# Minibinder design against a Haemophilus DUF3969 family protein

The target is a DUF3969 family protein from Haemophilus.

Target sequence: MKYMDPKYCSFTLDTVENCCNLILNIVLYSVDRDIAEKIVLDNLDSSVDELKYTSIISVGHIVRIDKRISFDIINKLELLKNSGQFLGAISDVFDDINLFCDK

Starting binder: SEAEIAELRRELEEAEEDLELSQRKAARQKLRQVGELNEFISGGGGGASPEEIRRQVNRAKRIINADQVIIDDLIEEIAELEEELAEEEEELAQ

Predicted starting complex, target first:
């Protein structure tokens, strides 16, 4: 691990930005909505704060597009809320869930 | 038929409500992104490089643009429903 592949070391910040773009593109454009939910679910646990933040915002996009969101994602948002990170963004996402999800 | 017209009107009303809600969300999101960018710039330890500022601006742009994509898709859906409704209403009138 100390001797990372040079291609990874040279692109660390650009790689994160590219991953954030990928999350948003999949959420906005994927016909397979299970893939959109899966990429968000996987990145809500990311150790990289930027990926985690983008994934939180993307839940709001999913509920506006699909009118539904999986229980697994709601559970992870509740855990993140308890950790104290990104509280404003999480609050906005729960507002989106309440406004846009079919009951 | 009259049943088809009634369904199209229901769908149009739902899409118009979704558009209004999505426009309100996008406006609120713009305010959040401006606030977070201002906090980053003023709170960046006095050492934020131009590259770091550019990345934060790009993040704000991606988030705002995603909201606009959702709005643009709703506008297109409404236009399609209005066209279908006009065709059905004209056929009924004949």
């Amino acid at each position: 691990m100390k001797y990372m592949d040079p291609k990874y070391c040279s692109f660390t910040l650009d790689t994160v930005e590219n991953c954030c773009n990928l999350i948003l593109n999949i959420v906005l454009y994927s016909v397979d909505r299970d893939i959109a939910e899966k990429i968000v679910l996987d990145n809500l646990d990311s150790s990289v704060d930027e990926l985690k933040y983008t994934s939180i915002i993307s839940v709001g996009h999913i509920v506006r597009i699909d009118k539904r969101i999986s229980f697994d994602i709601i559970n992870k948002l509740e855990l993140l809320k308890n950790s104290g990170q990104f509280l404003g963004a999480i609050s906005d996402v729960f507002d989106d869930i309440n406004l846009f999800c079919d009951k | 038929s009259e049943a088809e017209i009634a369904e199209l009107r229901r769908e149009l009303e739902e899409a118009e409500e979704d558009l209004e809600l999505s426009q309100r969300k996008a406006a609120r999101q713009k305010l959040r992104q401006v606030g977070e960018l201002n906090e980053f710039i003023s709170g960046g330890g006095g050492g934020a490089s131009p590259e770091e500022i550019r990345r934060q601006v790009n993040r704000a742009k991606r988030i705002i643009n995603a909201d606009q994509v959702i709005i643009d898709d709703l506008i297109e859906e409404i236009a399609e429903l209005e066209e279908e409704l006009a065709e059905e209403e004209e056929e009924l009138a004949q």

All structures and binding effects here are computed rather than measured, and may be mistaken.

## Lys25 to Gln, Gln56 to Arg

Mutating binder Lys25 to Gln and Gln56 to Arg is predicted to be severely damaging. Lys25 lies against target Arg64 and forms a salt bridge with target Asp96, while Gln56 has no lasting partner. The variant has no reliably modelled binding position, so contacts cannot show which mutation is responsible. The starting design remains the running best.

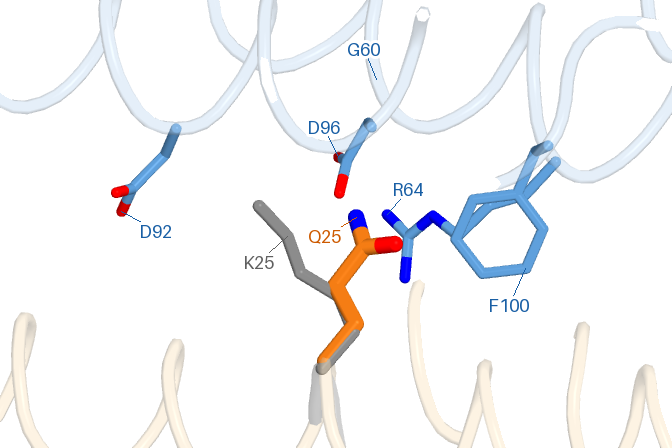
Binder Lys25 to Gln near target Arg64, Asp96 and Phe100, with the old side chain gray, the new one orange and target residues blue. These views use one predicted model apiece and draw its polar contacts as dashes; a bond that most other predictions lack is treated as absent in the text.

## Ala66 to Asp, Ile70 to Glu

With Asp66 and Glu70, the binder underperforms badly in silico. The original Ala66 and Ile70 both rest on target Leu28 and His61, and Ile70 also reaches Arg64 and Ile65. No dependable complex emerges, plausibly because two carboxylates must shed water to enter this partly hydrophobic patch.

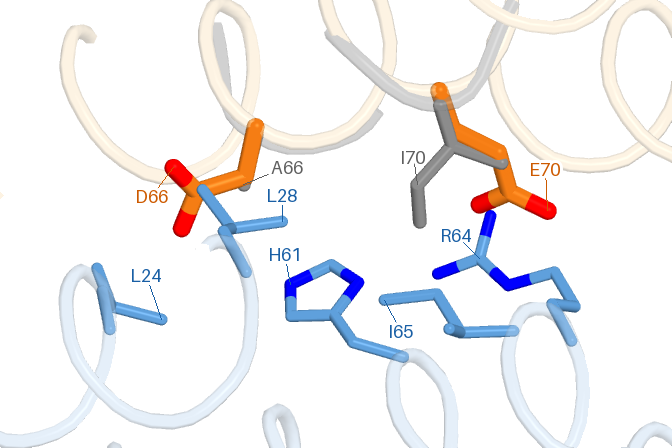
Binder Ala66 to Asp and Ile70 to Glu, with target Leu28, His61, Arg64 and Ile65.

## Lys25 to Ile, Arg59 to Met, Asp67 to Asn

Introducing Ile25, Met59 and Asn67 is predicted to destabilize the complex greatly. The binder gives up the charges pairing Lys25 with target Asp96 and Asp67 with target Arg64, along with the arginine lying against target Glu50 and Tyr53. The variant's placement is uncertain, and the three effects cannot be separated.

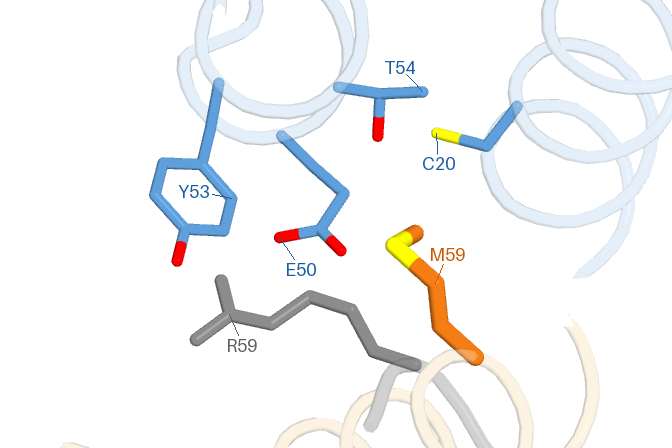
Binder Arg59 to Met beside target Cys20, Glu50, Tyr53 and Thr54.

## Leu21 to Val, Arg32 to Asn

The Val21 and Asn32 variant also underperforms by a wide margin in silico. Binder Leu21 meets target Phe100, while Arg32 pairs with target Asp92 and hydrogen-bonds to the Gly88 backbone. Both replacements are shorter and may fail to reach, though there is no trustworthy structure to check.

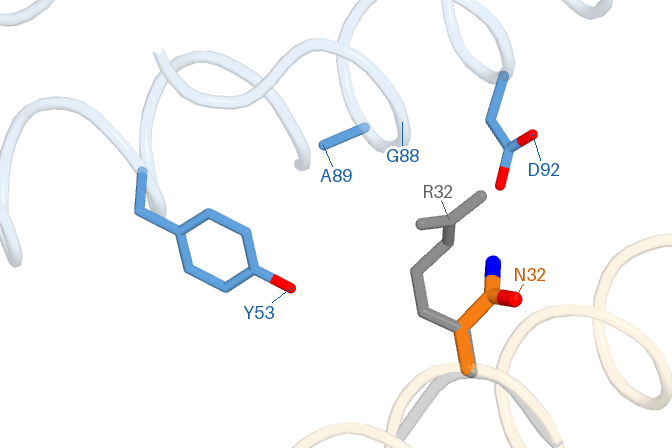
Binder Arg32 to Asn near target Gly88 and Asp92.

## Gln29 to Val, Glu36 to Trp, Arg62 to Val

Together, Val29, Trp36 and Val62 are predicted to be highly damaging. Binder Gln29 only grazes target Ile57, but Glu36 hydrogen-bonds to target Tyr53, and Arg62 engages target Glu17, Asn21, Leu24 and Glu50. Lost polar contacts or valine's poor helix propensity could contribute; the variant cannot be placed reliably.

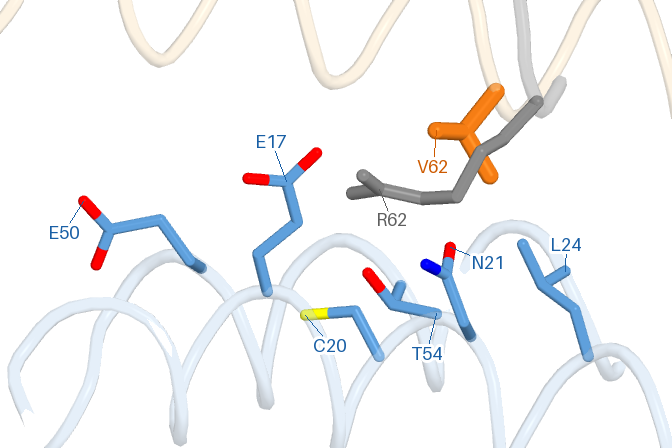
Binder Arg62 to Val among target Glu17, Asn21, Leu24 and Glu50.

## Ser22 to Asn, Lys25 to Ile

The variant carrying Asn22 and Ile25 far outperforms the starting design in silico and becomes the running best. On the binder's first helix, Ser22 hardly reaches target Arg64, whereas Asn22 hydrogen-bonds to it. Ile25 lies against target Arg64 and Phe100, and binder Arg28 takes over lysine's salt bridge to target Asp96.

Binder Asp67 also gains a hydrogen bond to target His61, while Asn58 loses one to target Glu17. The pair probably helps by covering an aromatic ring and adding a polar anchor, but neither mutation is tested alone.

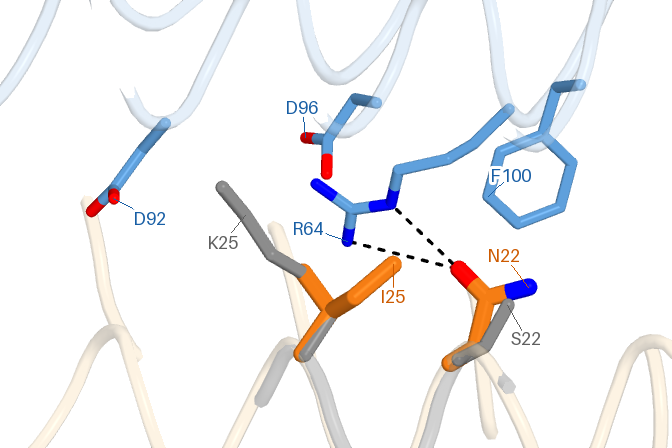
Binder Ser22 to Asn and Lys25 to Ile, with target Arg64, Asp96 and Phe100.

## Gln29 to Met, Glu36 to Asn

Substituting Met29 and Asn36 is predicted to destabilize the complex sharply. Binder Gln29 makes little contact, whereas Glu36 both leans on target Tyr53 and hydrogen-bonds to it. The shorter, neutral asparagine may serve that tyrosine poorly, but without a credible bound structure, methionine remains a suspect too.

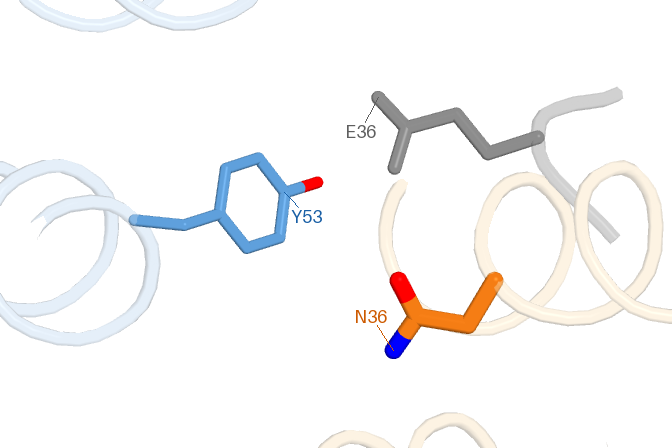
Binder Glu36 to Asn beside target Tyr53.

## Gln33 to Arg, Arg55 to Phe, Arg62 to Leu

The combination of Arg33, Phe55 and Leu62 is predicted to be advantageous, and all three join the running best. Arg33 preserves glutamine's hydrogen bond to target Tyr53. On the binder's second helix, Arg55 contacts only target Leu13, while Phe55 spreads across Leu13, Val16, Glu17 and Glu50.

Leu62 stays against target Asn21 but gives up arginine's salt bridge to Glu17, which now hydrogen-bonds to binder Asn58. Broader nonpolar packing may explain the gain, although the credit belongs to the set.

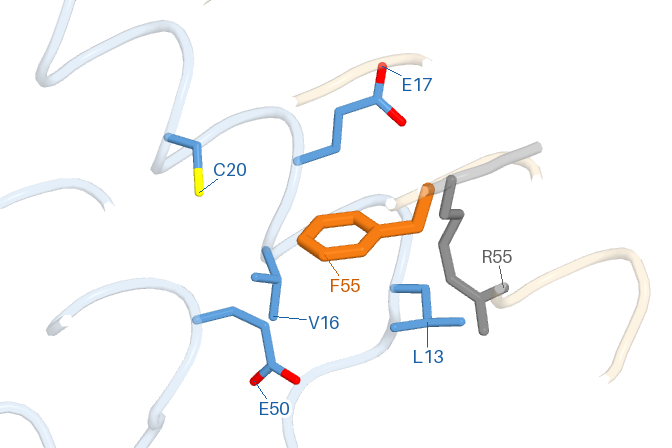
Binder Arg55 to Phe among target Leu13, Val16, Glu17 and Glu50.

## Gln29 to Ser, Phe55 to Arg

Introducing Ser29 and restoring Arg55 is predicted to be tolerated, leaving the running best unchanged. Serine drops faint contacts with target Ile57 and Asp92, and arginine merely brushes target Glu50. The phenylalanine's broad footprint therefore seems dispensable, perhaps offset by new contacts of binder Arg32 and Glu36 with target Gly88 and Tyr53, respectively.

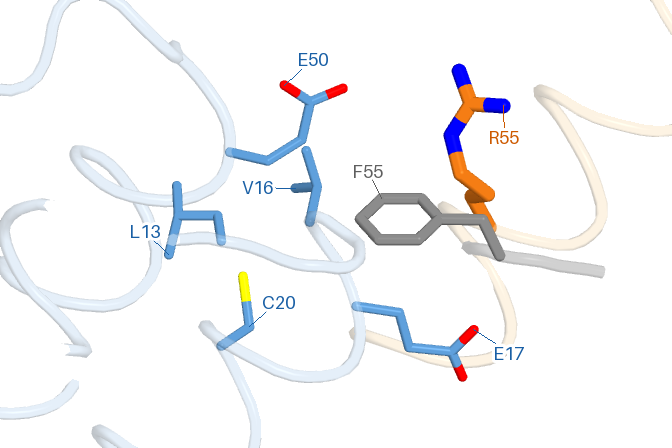
Binder Phe55 to Arg near target Leu13, Val16, Glu17 and Glu50.

## Asn22 to Ser, Ile25 to Tyr, Gln56 to Arg

A binder with Ser22, Tyr25 and Arg56 underperforms the running best in silico. Serine loses the hydrogen bond to target Arg64. Tyrosine keeps isoleucine's partners and adds target Asp96, while Arg56 loses a marginal contact with target Glu50. The missing hydrogen bond is a possible cause, but Arg56 has now appeared in two unfavorable variants and cannot be excused.

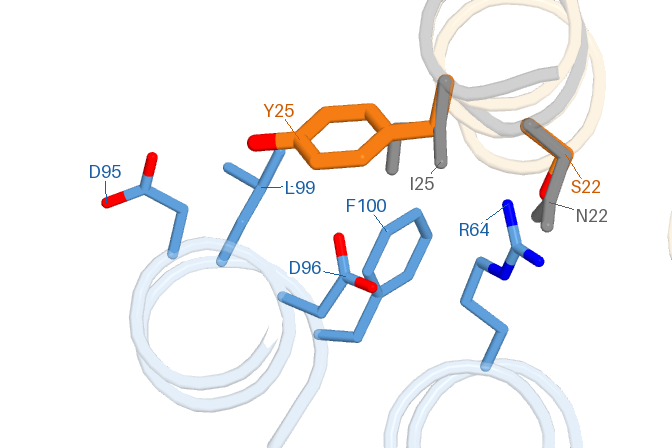
Binder Asn22 to Ser and Ile25 to Tyr, with target Arg64, Asp96 and Phe100.

## Asn22 to Trp, Asn58 to Arg, Leu62 to Thr

For Trp22, Arg58 and Thr62, the prediction is a major destabilization, with no clear binding arrangement. The binder's Asn22 and Asn58 hydrogen-bond to target Arg64 and Glu17, respectively, and much larger residues may not fit there. Threonine, replacing the leucine against target Asn21, is also less suited to a helix.

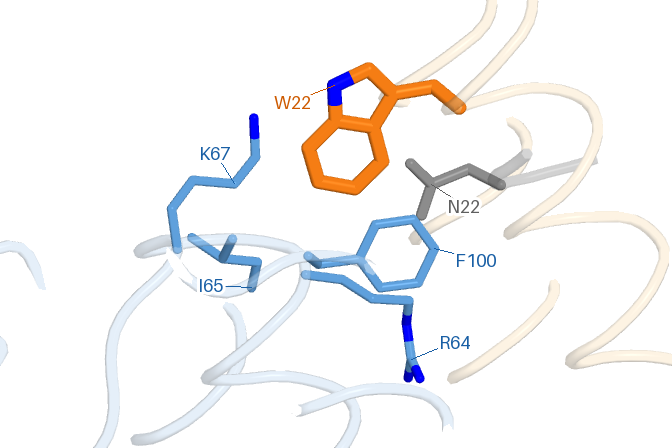
Binder Asn22 to Trp near target Arg64, Ile65, Lys67 and Phe100.

## Ile25 to Glu, Ile63 to Lys

Replacing two isoleucines with Glu25 and Lys63 is predicted to be strongly damaging. Glu25 touches target Leu99 and Phe100 but puts negative charge near Asp96. Binder Arg28 loses its salt bridge to that aspartate, and Asn22 its hydrogen bond to target Arg64.

Lys63 retains the contact with target Ile57, adding Tyr53, a hydrogen bond to Thr54 and a salt bridge to Glu50. Repulsion and the cost of burying charge probably outweigh these additions.

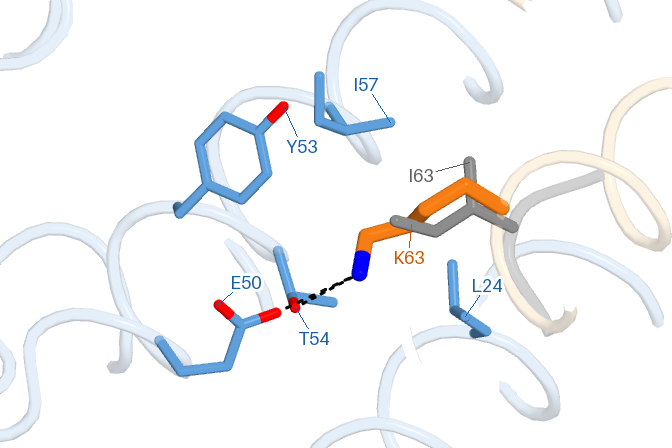
Binder Ile63 to Lys among target Glu50, Tyr53, Thr54 and Ile57.

## Ile25 to Gln, Arg33 to Gln, Glu51 to Ala

The Gln25, Gln33 and Ala51 variant roughly matches the running best in silico and is not carried forward. Gln25 leaves target Arg64, hydrogen-bonds to Asp96 and touches Leu99 and Phe100, suggesting that a neutral polar residue can serve here. Gln33 still bonds to target Tyr53, and Ala51 largely withdraws from target Leu13. Binder Asn22 trades its hydrogen bond for contact with target Phe100, so that bond appears replaceable.

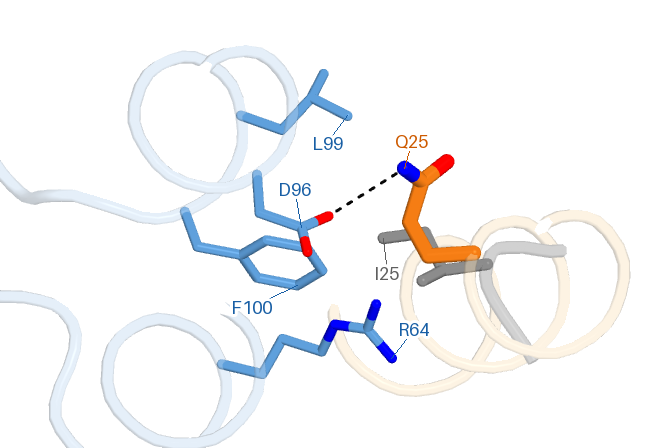
Binder Ile25 to Gln beside target Arg64, Asp96, Leu99 and Phe100.

## Gln29 to Ser, Glu51 to Ala, Phe55 to Arg

Combining Ser29, Ala51 and Arg55 is predicted to be tolerated, without displacing the running best. Neither small residue holds a target contact, and Arg55 only skims target Glu17. Binder positions 51, 52 and 55 all release target Leu13, suggesting that this end of the interface contributes little.

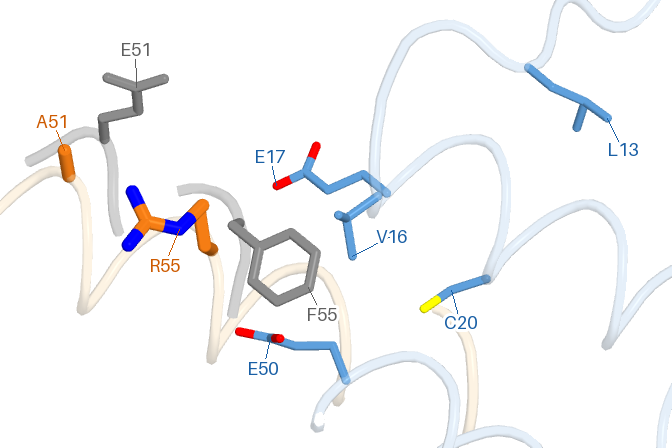
Binder Glu51 to Ala and Phe55 to Arg, with target Leu13, Val16 and Glu17.

## Arg59 to Trp, Ala66 to Phe

With Trp59 and Phe66, the design underperforms in silico. Tryptophan keeps arginine's contacts with target Cys20, Glu50 and Tyr53, exchanging a hydrogen bond to the Glu50 backbone for one to Thr54. Phe66 extends alanine's contact with target Leu28 to Leu24 and Asn25. These contacts do not explain the decline, though crowding by the rings is possible.

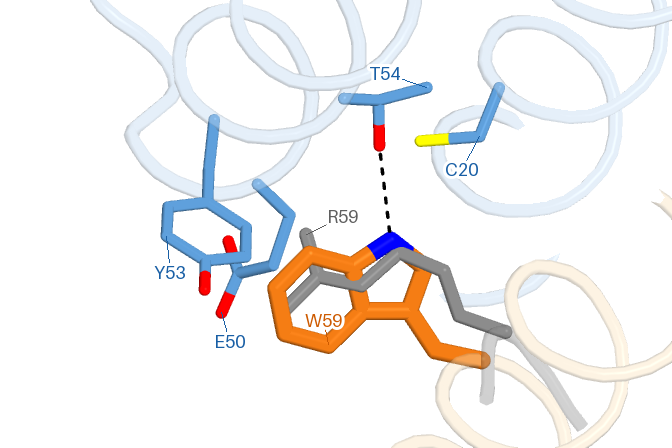
Binder Arg59 to Trp among target Cys20, Glu50, Tyr53 and Thr54.

## Phe55 to Arg, Ala66 to Ser

Pairing Arg55 with Ser66 is predicted to destabilize the complex. Of phenylalanine's partners, arginine keeps only target Leu13. Serine swaps alanine's contact with target Leu28 for a hydrogen bond to His61. Because Arg55 is tolerated in two other variants, serine is the likelier cause, perhaps because a hydroxyl suits this leucine surface less than a methyl group does.

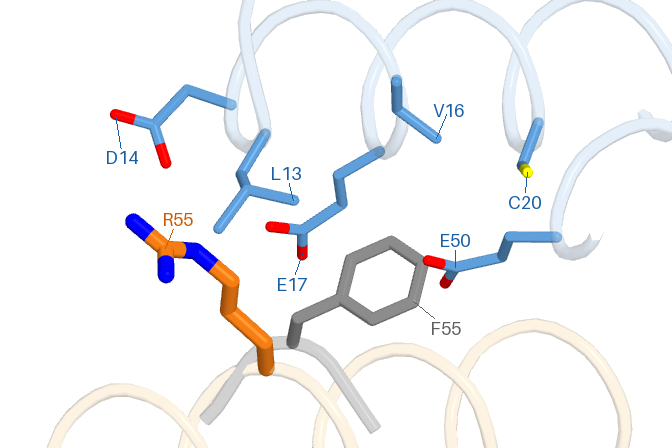
Binder Phe55 to Arg near target Leu13, Asp14, Val16 and Glu17.

## The final design and what the target wants

The best design overall carries Ser22 to Asn, Lys25 to Ile, Gln33 to Arg, Arg55 to Phe and Arg62 to Leu. It far outperforms the start in silico, with a confidently modelled interface.

Final binder: SEAEIAELRRELEEAEEDLELNQRIAARQKLRRVGELNEFISGGGGGASPEEIRFQVNRAKLIINADQVIIDDLIEEIAELEEELAEEEEELAQ

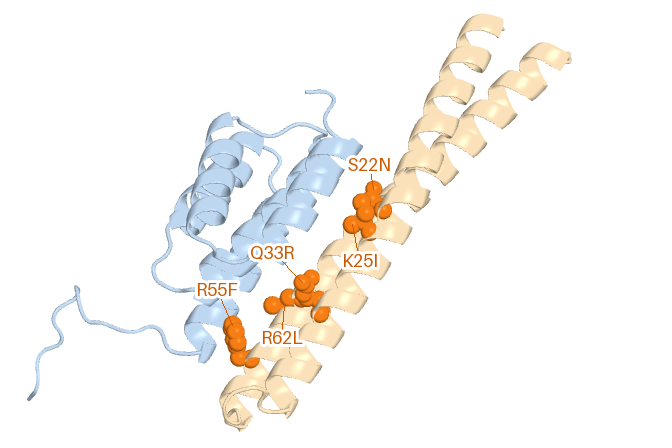
The final complex, with the target pale blue, the binder pale orange and side chains that differ from the start as orange spheres.

The predictions favor an uncharged residue at binder position 25, against target Phe100. Isoleucine paired with Asn22 gives the largest gain, and glutamine is tolerated in one combination. On the second helix, they favor keeping the nonpolar Ile63 against target Ile57, a small Ala66 against target Leu28, and Ile70 against target Leu28, His61 and Ile65.

Around these patches, the favored design matches the target's polar groups. Binder Arg28 and Arg32 face target Asp92, with Arg28 also reaching Asp96, and binder Asp67 meets target His61 and Arg64. Binder Glu36 and either arginine or glutamine at position 33 hydrogen-bond to target Tyr53, while Asn58 and Arg59 engage target Glu17 and Glu50. Binder positions 51 and 55 appear more permissive.

The predictions disfavor combinations that put an acid beside target Asp96, charge at binder positions 63, 66 or 70, bulk or a hydroxyl at 66, or shorter side chains at 21, 32 and 36. Every variant changes several residues, so each of these positional preferences remains an inference.